A nanobody against a Fic family protein from Bacteroidaceae

The surface this nanobody covers is built from helices of the target, a Fic family protein from Bacteroidaceae, and the loops between them. It mixes exposed aliphatic and aromatic side chains with lysines and acidic residues. All structures and changes in binding described here are predictions, not measurements.

The target sequence: MKDSYTPSHTPSDDDFTSSHDEIQNKSDIMTPQDKVFEFCKSPKSIVEIAEMLGVNDRRWVRKKYIAPFIGIKLQMTIPDEPNSQNQKYVSIEK

The starting nanobody: QVQLVESGGGLVQAEGSLRLSCLVSGDISLKGPMGWYRQAPGKQREFVARIGFFDRLEYADSVRGRFTISKDNSKKTLYLQMGSLQPEDTAVYYCRLDALDDYWGQGTQVTVSS

Here is the predicted structure of the unmutated complex.
């Protein structure tokens, strides 16, 4: 699975399927992308997103869960200044 | 190292009350969903209660109106106030923090006698 590294946490390689004896209810399982989408239904900074995920490496979070989804599931609140210290991300809803 | 430790379980008579606590230690915030699950002997672990994003509360139908979930971010503690307990509530109760990965506690036994 290891196309990227999470500095604060490394998931088990095999036991993740058995961490849910039987994955029977999809409402109990959110992917990390689903969590970011739901969390960002109000605007969130990169710091807030990383804190929600429990990840210290903010650049990794942006690379993995924010940048690929800009214009698809997320939008910037300050698109003219991508590196703004005040930048936030908000989910694109219907 | 993130650890979740439940406490507050024990033996209680039917119609009694208990409050469970889940202390979260380690370098992690409580901004992700958190909740309680339980597992009775011979059964699958089942959902009990959750605090989701924007502090939205969700309860299993079997406990709605009897149980109350809450948290204290300053103490990094999740609570479950259980009232009107019945023998069917007998189980090991587990705390969960839903971050990039899931974190679970070791569980605390609740036994409700008739």
């Amino acid at each position: 699975m290891k196309d990227s590294y999470t500095p604060s946490h490394t998931p088990s390689d095999d036991d993740f399927t058995s961490s849910h004896d039987e994955i029977q209810n999809k409402s109990d399982i959110m992917t990390p992308q689903d969590k970011v989408f739901e969390f960002c239904k109000s605007p969130k900074s990169i710091v807030e997103i990383a804190e929600m995920l429990g990840v210290n490496d903010r650049r990794w979070v942006r690379k993995k869960y924010i940048a690929p989804f800009i214009g698809i599931k997320l939008q910037m609140t300050i698109p003219d200044e991508p590196n703004s210290q005040n930048q936030k991300y908000v989910s694109i809803e219907k | 190292q993130v650890q979740l430790v439940e406490s507050g379980g024990g033996l209680v008579q039917a119609e009694g009350s208990l409050r469970l606590s889940c202390l979260v230690s380690g370098d992690i915030s409580l901004k992700g969903p958190m909740g309680w699950y339980r597992q009775a002997p011979g059964k699958q672990r089942e959902f009990v209660a959750r605090i989701g994003f924007f502090d939205r509360l969700e309860y299993a139908d079997s406990v709605r109106g009897r149980f109350t979930i809450s948290k204290d971010n300053s103490k990094k503690t999740l609570y479950l106030q259980m009232g009107s307990l019945q023998p069917e509530d007998t189980a090991v109760y587990y705390c969960r923090l839903d971050a990039l990965d899931d974190y679970w506690g070791q569980g605390t036994q609740v036994t409700v006698s008739s």

Numbering runs sequentially along each chain, without an antibody scheme. At the outset, the binder's CDR1 lies along target residues Glu51 to Gly54, its CDR2 sets two phenylalanines against the stretch from Lys35 to Ser42, and its CDR3 reaches Asp28, Lys35 and a hydrophobic patch around Leu53. Each variant is made from the best design so far, the incumbent, and compared with it.

The first variant combines D27E, R96P and Y103F, and its complex is likely far looser than the incumbent's. No reliable pose emerges. Binder Asp27 only grazes target Asn56 and binder Tyr103 has no lasting contact, so suspicion falls on the proline, which cannot supply Arg96's hydrogen bond to the backbone of target Asp28.

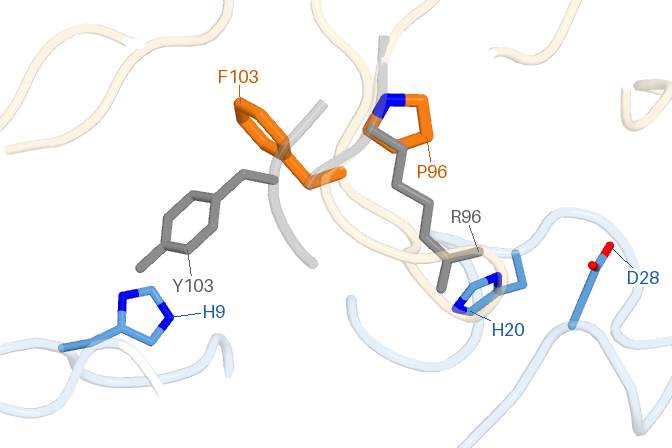
R96P and Y103F overlaid on the earlier pose near target His9, His20 and Asp28, with old side chains gray, new ones orange and target residues blue. Throughout, dashed lines are the polar contacts of just the one model drawn; the discussion ignores those that don't recur across predictions.

After G32L and L100D, predicted binding is sharply reduced, and the binder cannot be placed with confidence. Its Leu100 normally rests on the target's hydrophobic patch of Pro32, Leu53, Val55, Trp60 and Tyr65. A carboxylate should be costly to bury there, though the added bulk at binder position 32 may also matter.

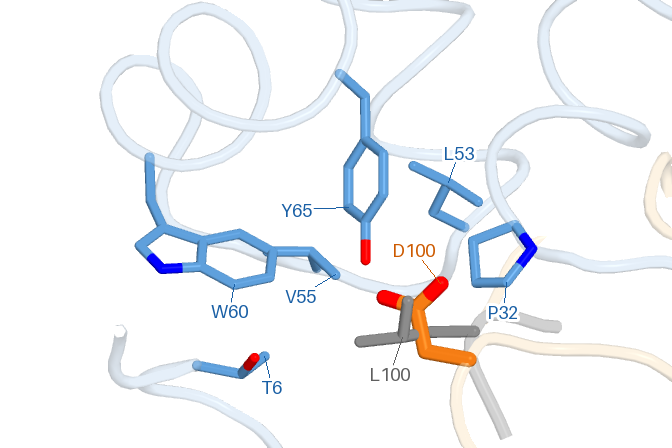
L100D overlaid on the earlier pose, with target Pro32, Leu53, Val55, Trp60 and Tyr65.

Modelled binding by the K31F, A99P, D101L variant trails far behind the incumbent's, with no dependable pose. Binder Lys31 lies against target Glu51 and Met52, while Asp101 just brushes target His9. Binder Ala99 hydrogen-bonds through its backbone to target Lys35, a geometry proline could distort, but the three effects cannot be separated.

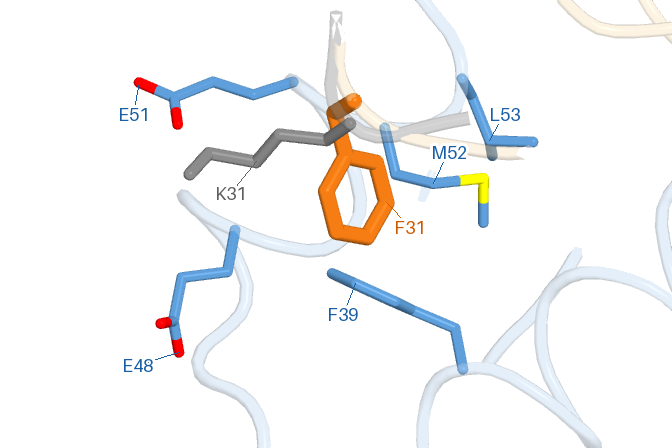
K31F overlaid on the earlier pose, with target Phe39, Glu51 and Met52.

Modeling suggests that with R96I and L100I the binder loses affinity. The pose is again uncertain. Isoleucine at 96 cannot hydrogen-bond to target Asp28 as arginine does, whereas at 100 it keeps the hydrophobic character and changes only the branching.

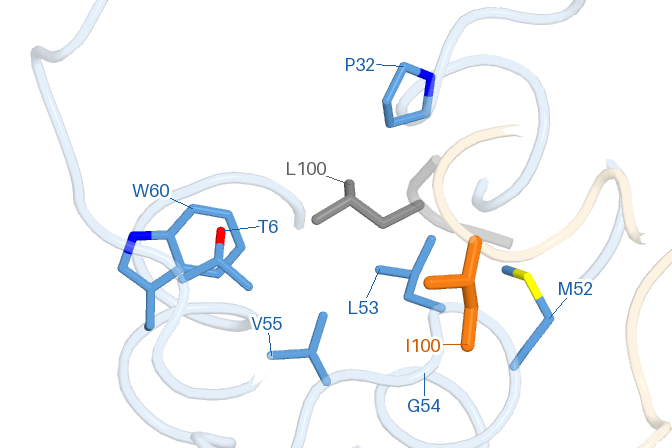
L100I overlaid on the earlier pose, with target Pro32, Leu53, Val55 and Trp60.

G32V on its own lowers predicted affinity greatly. Binder Gly32 makes only glancing contact with target Met52, yet the valine variant finds no convincing pose. I infer that there is little room for a side chain, or that CDR1 needs a backbone conformation that glycine favors.

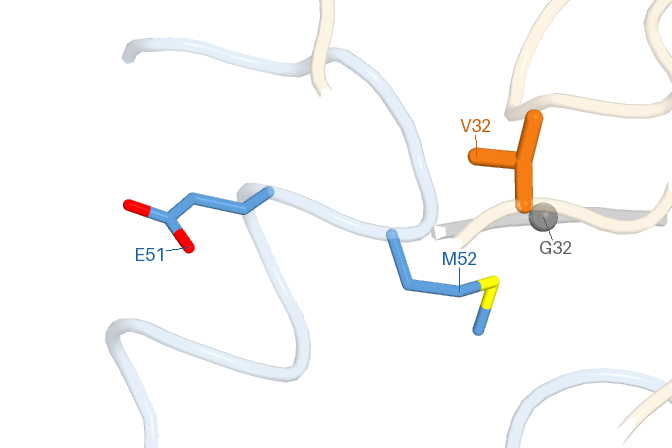
G32V overlaid on the earlier pose, with target Glu51 and Met52.

With F53L and D98N, the complex is likely much looser, and its geometry is unresolved. Binder Phe53 spreads across target Lys35, Glu38, Phe39 and Met52, and binder Asp98 forms a salt bridge with that same lysine. Leucine offers less flat surface and asparagine no charge, so either could be responsible.

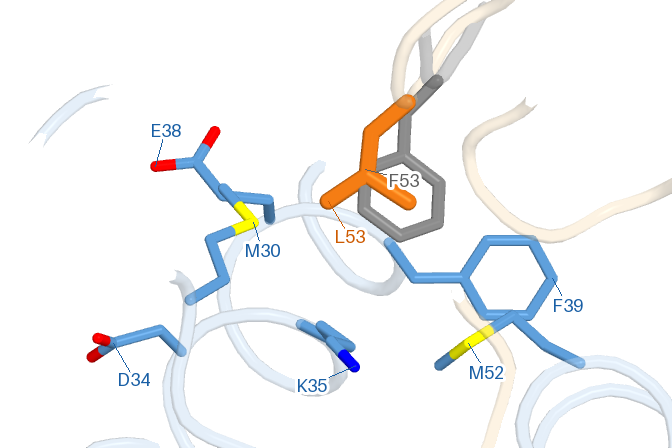
F53L overlaid on the earlier pose, with target Lys35, Glu38, Phe39 and Met52.

Binding after R96Q is predicted to be much reduced. No trustworthy pose remains, although glutamine can still donate hydrogen bonds. This single replacement suggests that the binder needs arginine's reach, its positive charge or both beside target Asp28, which would also fit the proline and isoleucine results.

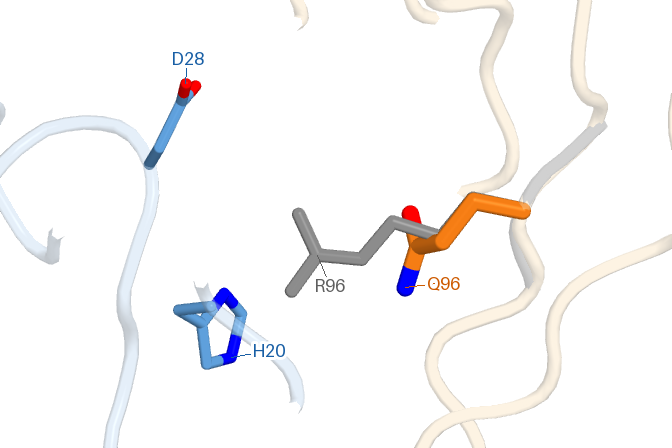
R96Q overlaid on the earlier pose, with target His20 and Asp28.

The D98T, L100R, D101N variant falls far short of the incumbent in computed binding. It has no well-defined pose. It gives up the salt bridge to target Lys35 and brings a positive charge to the hydrophobic patch, both more plausible causes than disturbing the faint contact with target His9.

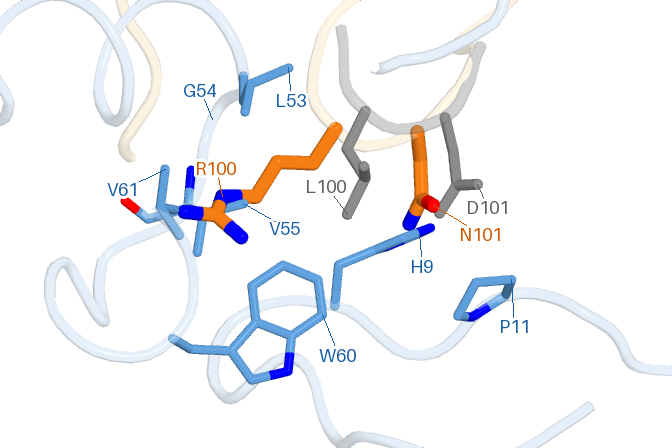
L100R and D101N overlaid on the earlier pose, with target His9, Leu53, Val55 and Trp60.

Upon I28L, G32Y and L100A, the models indicate a large loss of affinity. They settle on no pose. Binder Ile28, which rests on target Gly54, changes only shape, but alanine would leave much of the hydrophobic patch uncovered, and tyrosine occupies a position where even valine is poorly tolerated.

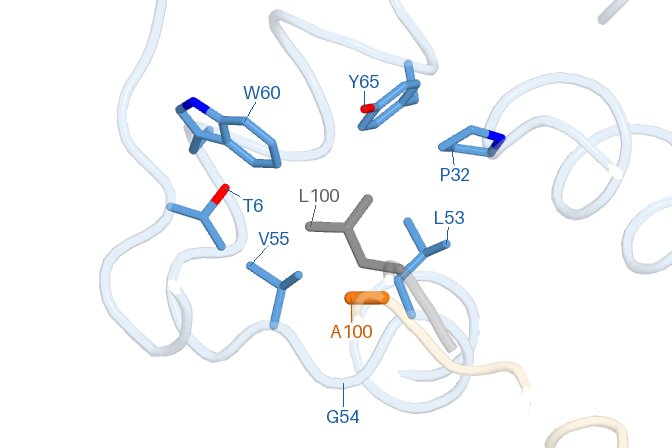
L100A overlaid on the earlier pose, with target Pro32, Leu53, Val55, Trp60 and Tyr65.

I28V raises predicted affinity, and this variant becomes the incumbent. Valine still sits on target Gly54, but the pose shifts. Binder Ser29 now hydrogen-bonds to target Glu51 backbone to backbone, Arg50 gains packing and a hydrogen bond with target Ser27, and Lys31 leaves target Glu51 and Met52. Being one carbon smaller may let the side chain seat CDR1 more comfortably.

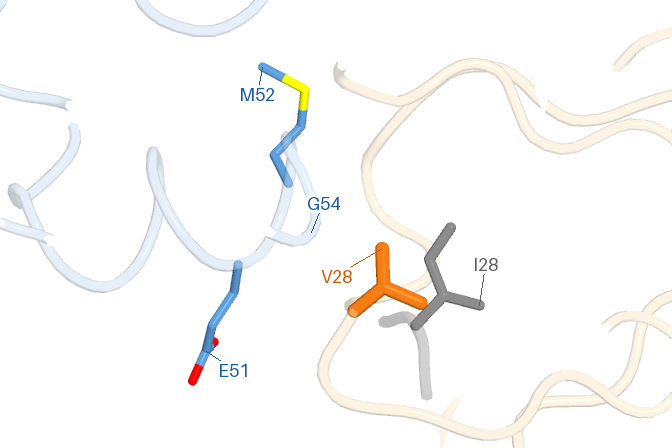
I28V, with target Glu51, Met52 and Gly54.

The complex bearing F53Y and R96N is likely far looser than the new incumbent's. No pose can be trusted. In the incumbent, binder Arg96 forms a salt bridge with target Asp28, which asparagine cannot do. Binder Phe53 now also touches target Met30, and a hydroxyl may fit poorly in those close surroundings, but it is not tested alone.

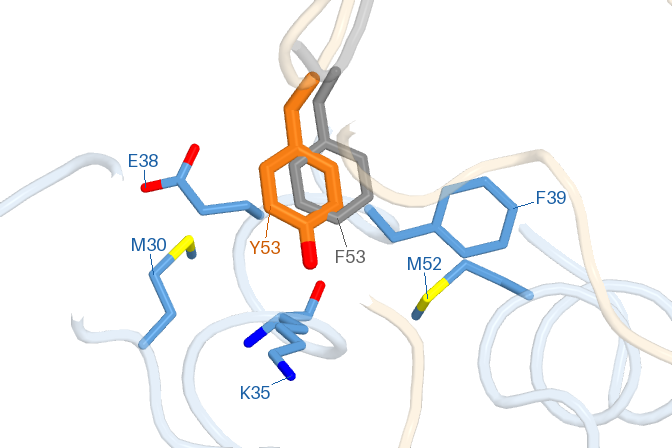
F53Y overlaid on the earlier pose, with target Met30, Lys35, Glu38, Phe39 and Met52.

After L100I and D101R, predicted binding improves, and both are carried forward. Isoleucine keeps the backbone hydrogen bond to target Leu53 and covers the same patch, apart from Trp60. Binder residue 101 has no stable contact before or after. As the pose shifts, binder Arg50 stops packing against target Ser27 and Asp102 loses a salt bridge to target Lys35, so the contacts do not explain the gain. Isoleucine is evidently acceptable at 100, which points to R96I as the problem in their earlier pairing.

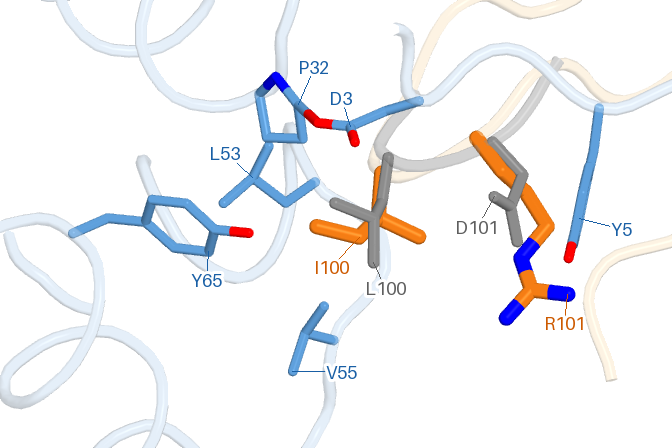
L100I and D101R, with the old binder overlaid on the new pose, beside target Pro32, Leu53, Val55 and Tyr65.

Computed binding by the P33I, G52Y variant trails the incumbent's. Both positions go from no steady contact to touching the target, binder Ile33 at Ser27 and Lys35, and binder Tyr52 at Ser27 and Met30. But the pose moves: binder Val28 leaves target Gly54, Ser29 loses its backbone pairing with target Glu51, and Lys31 returns from target Phe39 to Glu51 and Met52. The new contacts seem to cost CDR1 its seating.

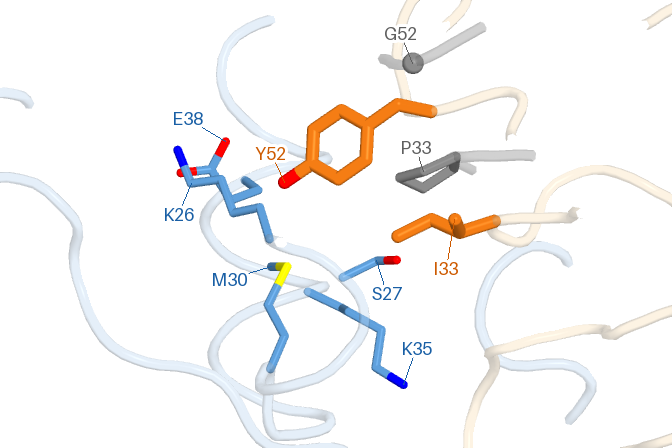
P33I and G52Y, with target Ser27, Met30 and Lys35.

With V28I and G52Y, modeling suggests a large loss of affinity. Binder Ile28 still meets target Gly54 and Tyr52 reaches target Met30, but binder Phe53 loses that methionine. Binder Ser29 and Lys31 revert to their starting contacts, consistent with undoing the benefit of valine, although the tyrosine may contribute.

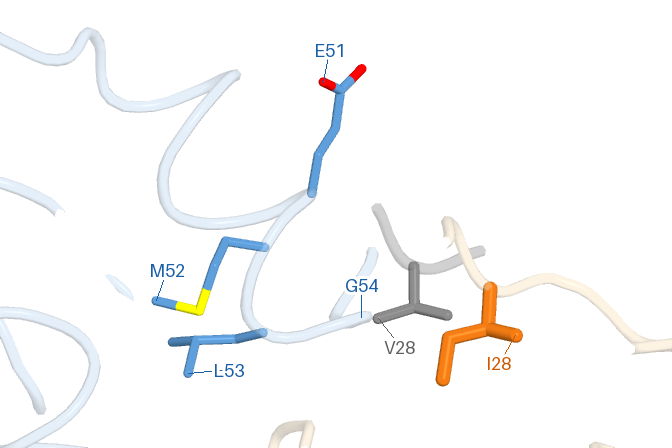
V28I, with target Glu51, Met52 and Gly54.

D102P lowers predicted affinity steeply. Binder Asp102 has no persistent target contact in the incumbent, so no lost interaction explains why the pose becomes uncertain. Proline may constrain the base of CDR3 and misplace the residues that do reach the target.

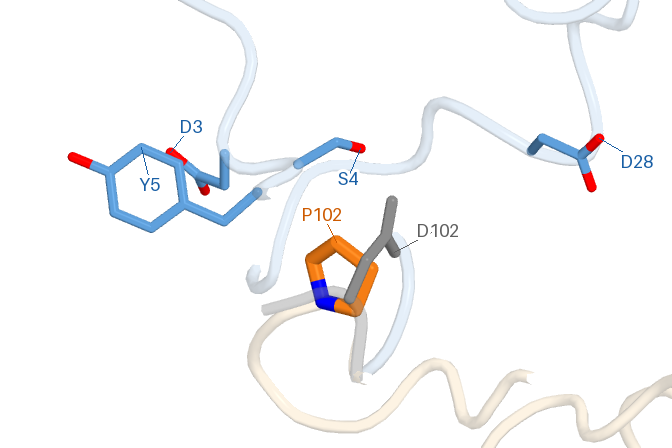
D102P overlaid on the earlier pose, with target Asp3, Ser4, Tyr5 and Asp28.

The complex with D27F, R50Y and D102A is likely tighter, and this variant takes over as incumbent. Where binder Asp27 touched only target Asn56, phenylalanine lies across Ala50, Glu51, Gly54, Val55 and Asn56, a helix end and loop that seem to suit a flat ring. Binder Tyr50 merely grazes target Ser27, giving up arginine's salt bridge to Asp28, and Ala102 stays clear of the target. In the shifted pose, binder Phe54 gains target Phe39 and Phe53 loses Met30. Binder Asp98 trades target Lys35 for a hydrogen bond to Ser27, close to the like charge of Asp28. The ring is the obvious candidate for the gain, but this variant does not isolate it.

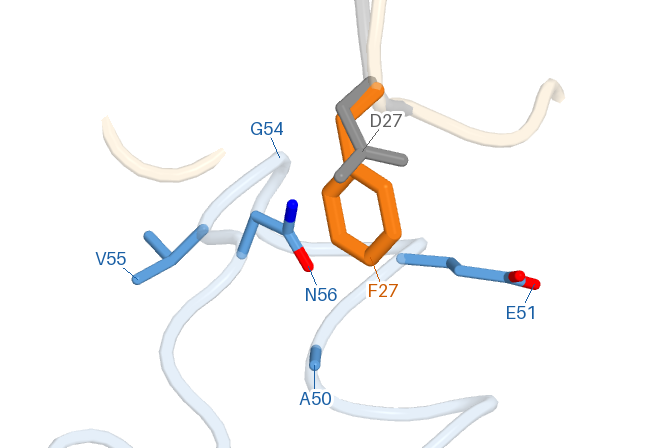
D27F, with target Ala50, Glu51, Gly54, Val55 and Asn56.

After F27D and G52Y, predicted binding is reduced. Binder Asp27 hydrogen-bonds to target Asn56 but abandons the rest of the ring's footprint, and binder Phe54 loses target Phe39. Binder Tyr52 packs against target Lys26 and Ser27, Tyr37 gains a hydrogen bond to target Asp28, and Asp98 moves away from that charge. These changes apparently fail to compensate, and binder Arg56 now sits near the like charge of target Lys26.

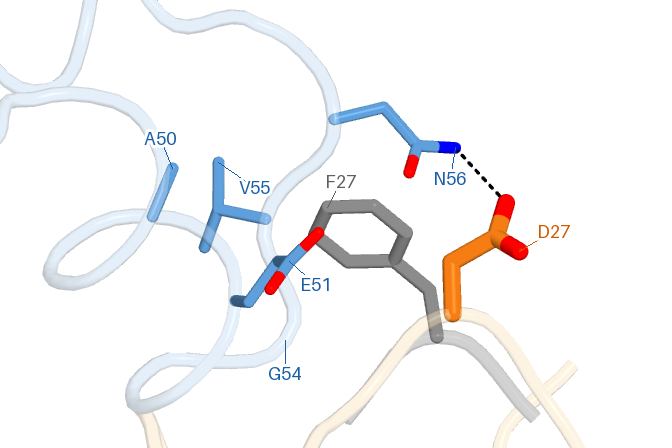
F27D, with target Ala50, Glu51, Gly54, Val55 and Asn56.

With F27D alone, modelled binding falls far behind the incumbent's, and no credible pose is left. This isolates the ring's packing from target Ala50 to Asn56, on which the incumbent appears to depend heavily. It also suggests that Tyr52 cushioned the loss in the preceding variant.

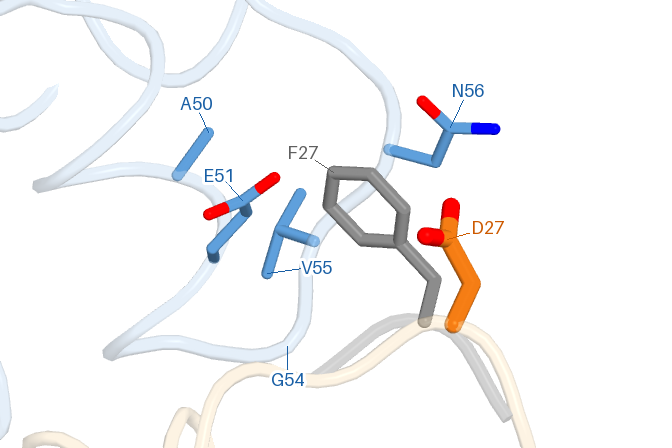
F27D overlaid on the earlier pose, with target Ala50, Glu51, Gly54, Val55 and Asn56.

Upon F27D and I100L, the models again show a large loss of affinity, without a settled pose. The incumbent's Ile100 covers the whole hydrophobic patch, including target Trp60, as leucine once did. Since F27D alone does comparable damage, this says little about which isomer is preferable.

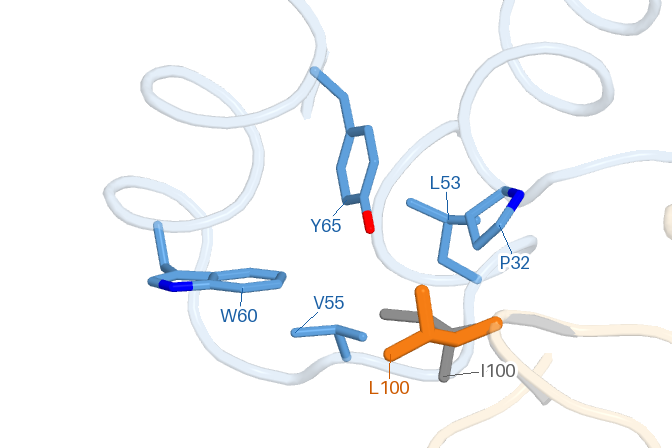
I100L overlaid on the earlier pose, with target Pro32, Leu53, Val55, Trp60 and Tyr65.

The best design overall carries D27F, I28V, R50Y, L100I, D101R and D102A, and is predicted to bind far better than the starting nanobody. Its interface is modelled with confidence and includes framework contacts, from binder Tyr37 to target Asn25 and from binder Phe47 to target Gln24.

Its sequence: QVQLVESGGGLVQAEGSLRLSCLVSGFVSLKGPMGWYRQAPGKQREFVAYIGFFDRLEYADSVRGRFTISKDNSKKTLYLQMGSLQPEDTAVYYCRLDAIRAYWGQGTQVTVSS

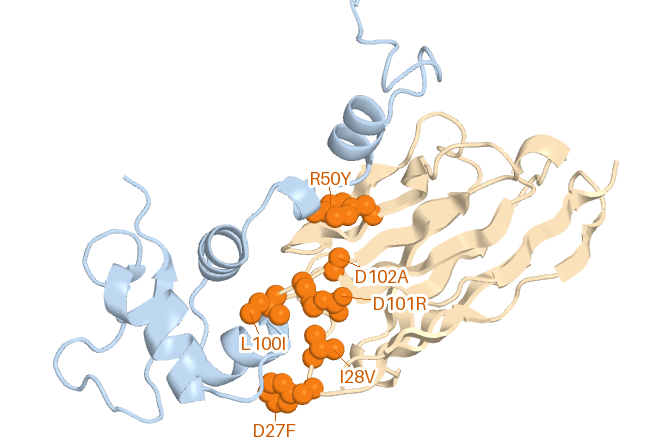
The final complex, with the target pale blue, the binder pale orange and side chains that differ from the start as orange spheres.

Against this target, the predictions favor a binder with phenylalanine at 27 covering target Ala50 to Asn56, a compact valine at 28 over target Gly54, and Ser29 paired with the backbone of target Glu51. They favor glycine at binder position 32 and arginine at 96, facing target Asp28. Binder position 100 appears to need a branched hydrophobic side chain, isoleucine or leucine, on the patch around target Leu53. Binder Phe53 and Phe54 around target Phe39, and the backbone bond from Ala99 to target Lys35, persist in the final interface, though none is tested alone.

The predictions argue against aspartate in place of the binder's ring at 27, bulk at 32, neutral replacements at 96 and proline at 102. Less certainly, since these appear only in combinations, they disfavor charged or very small side chains at 100 and tyrosine at 52. Added contacts seem to help only when the rest of the interface stays well seated.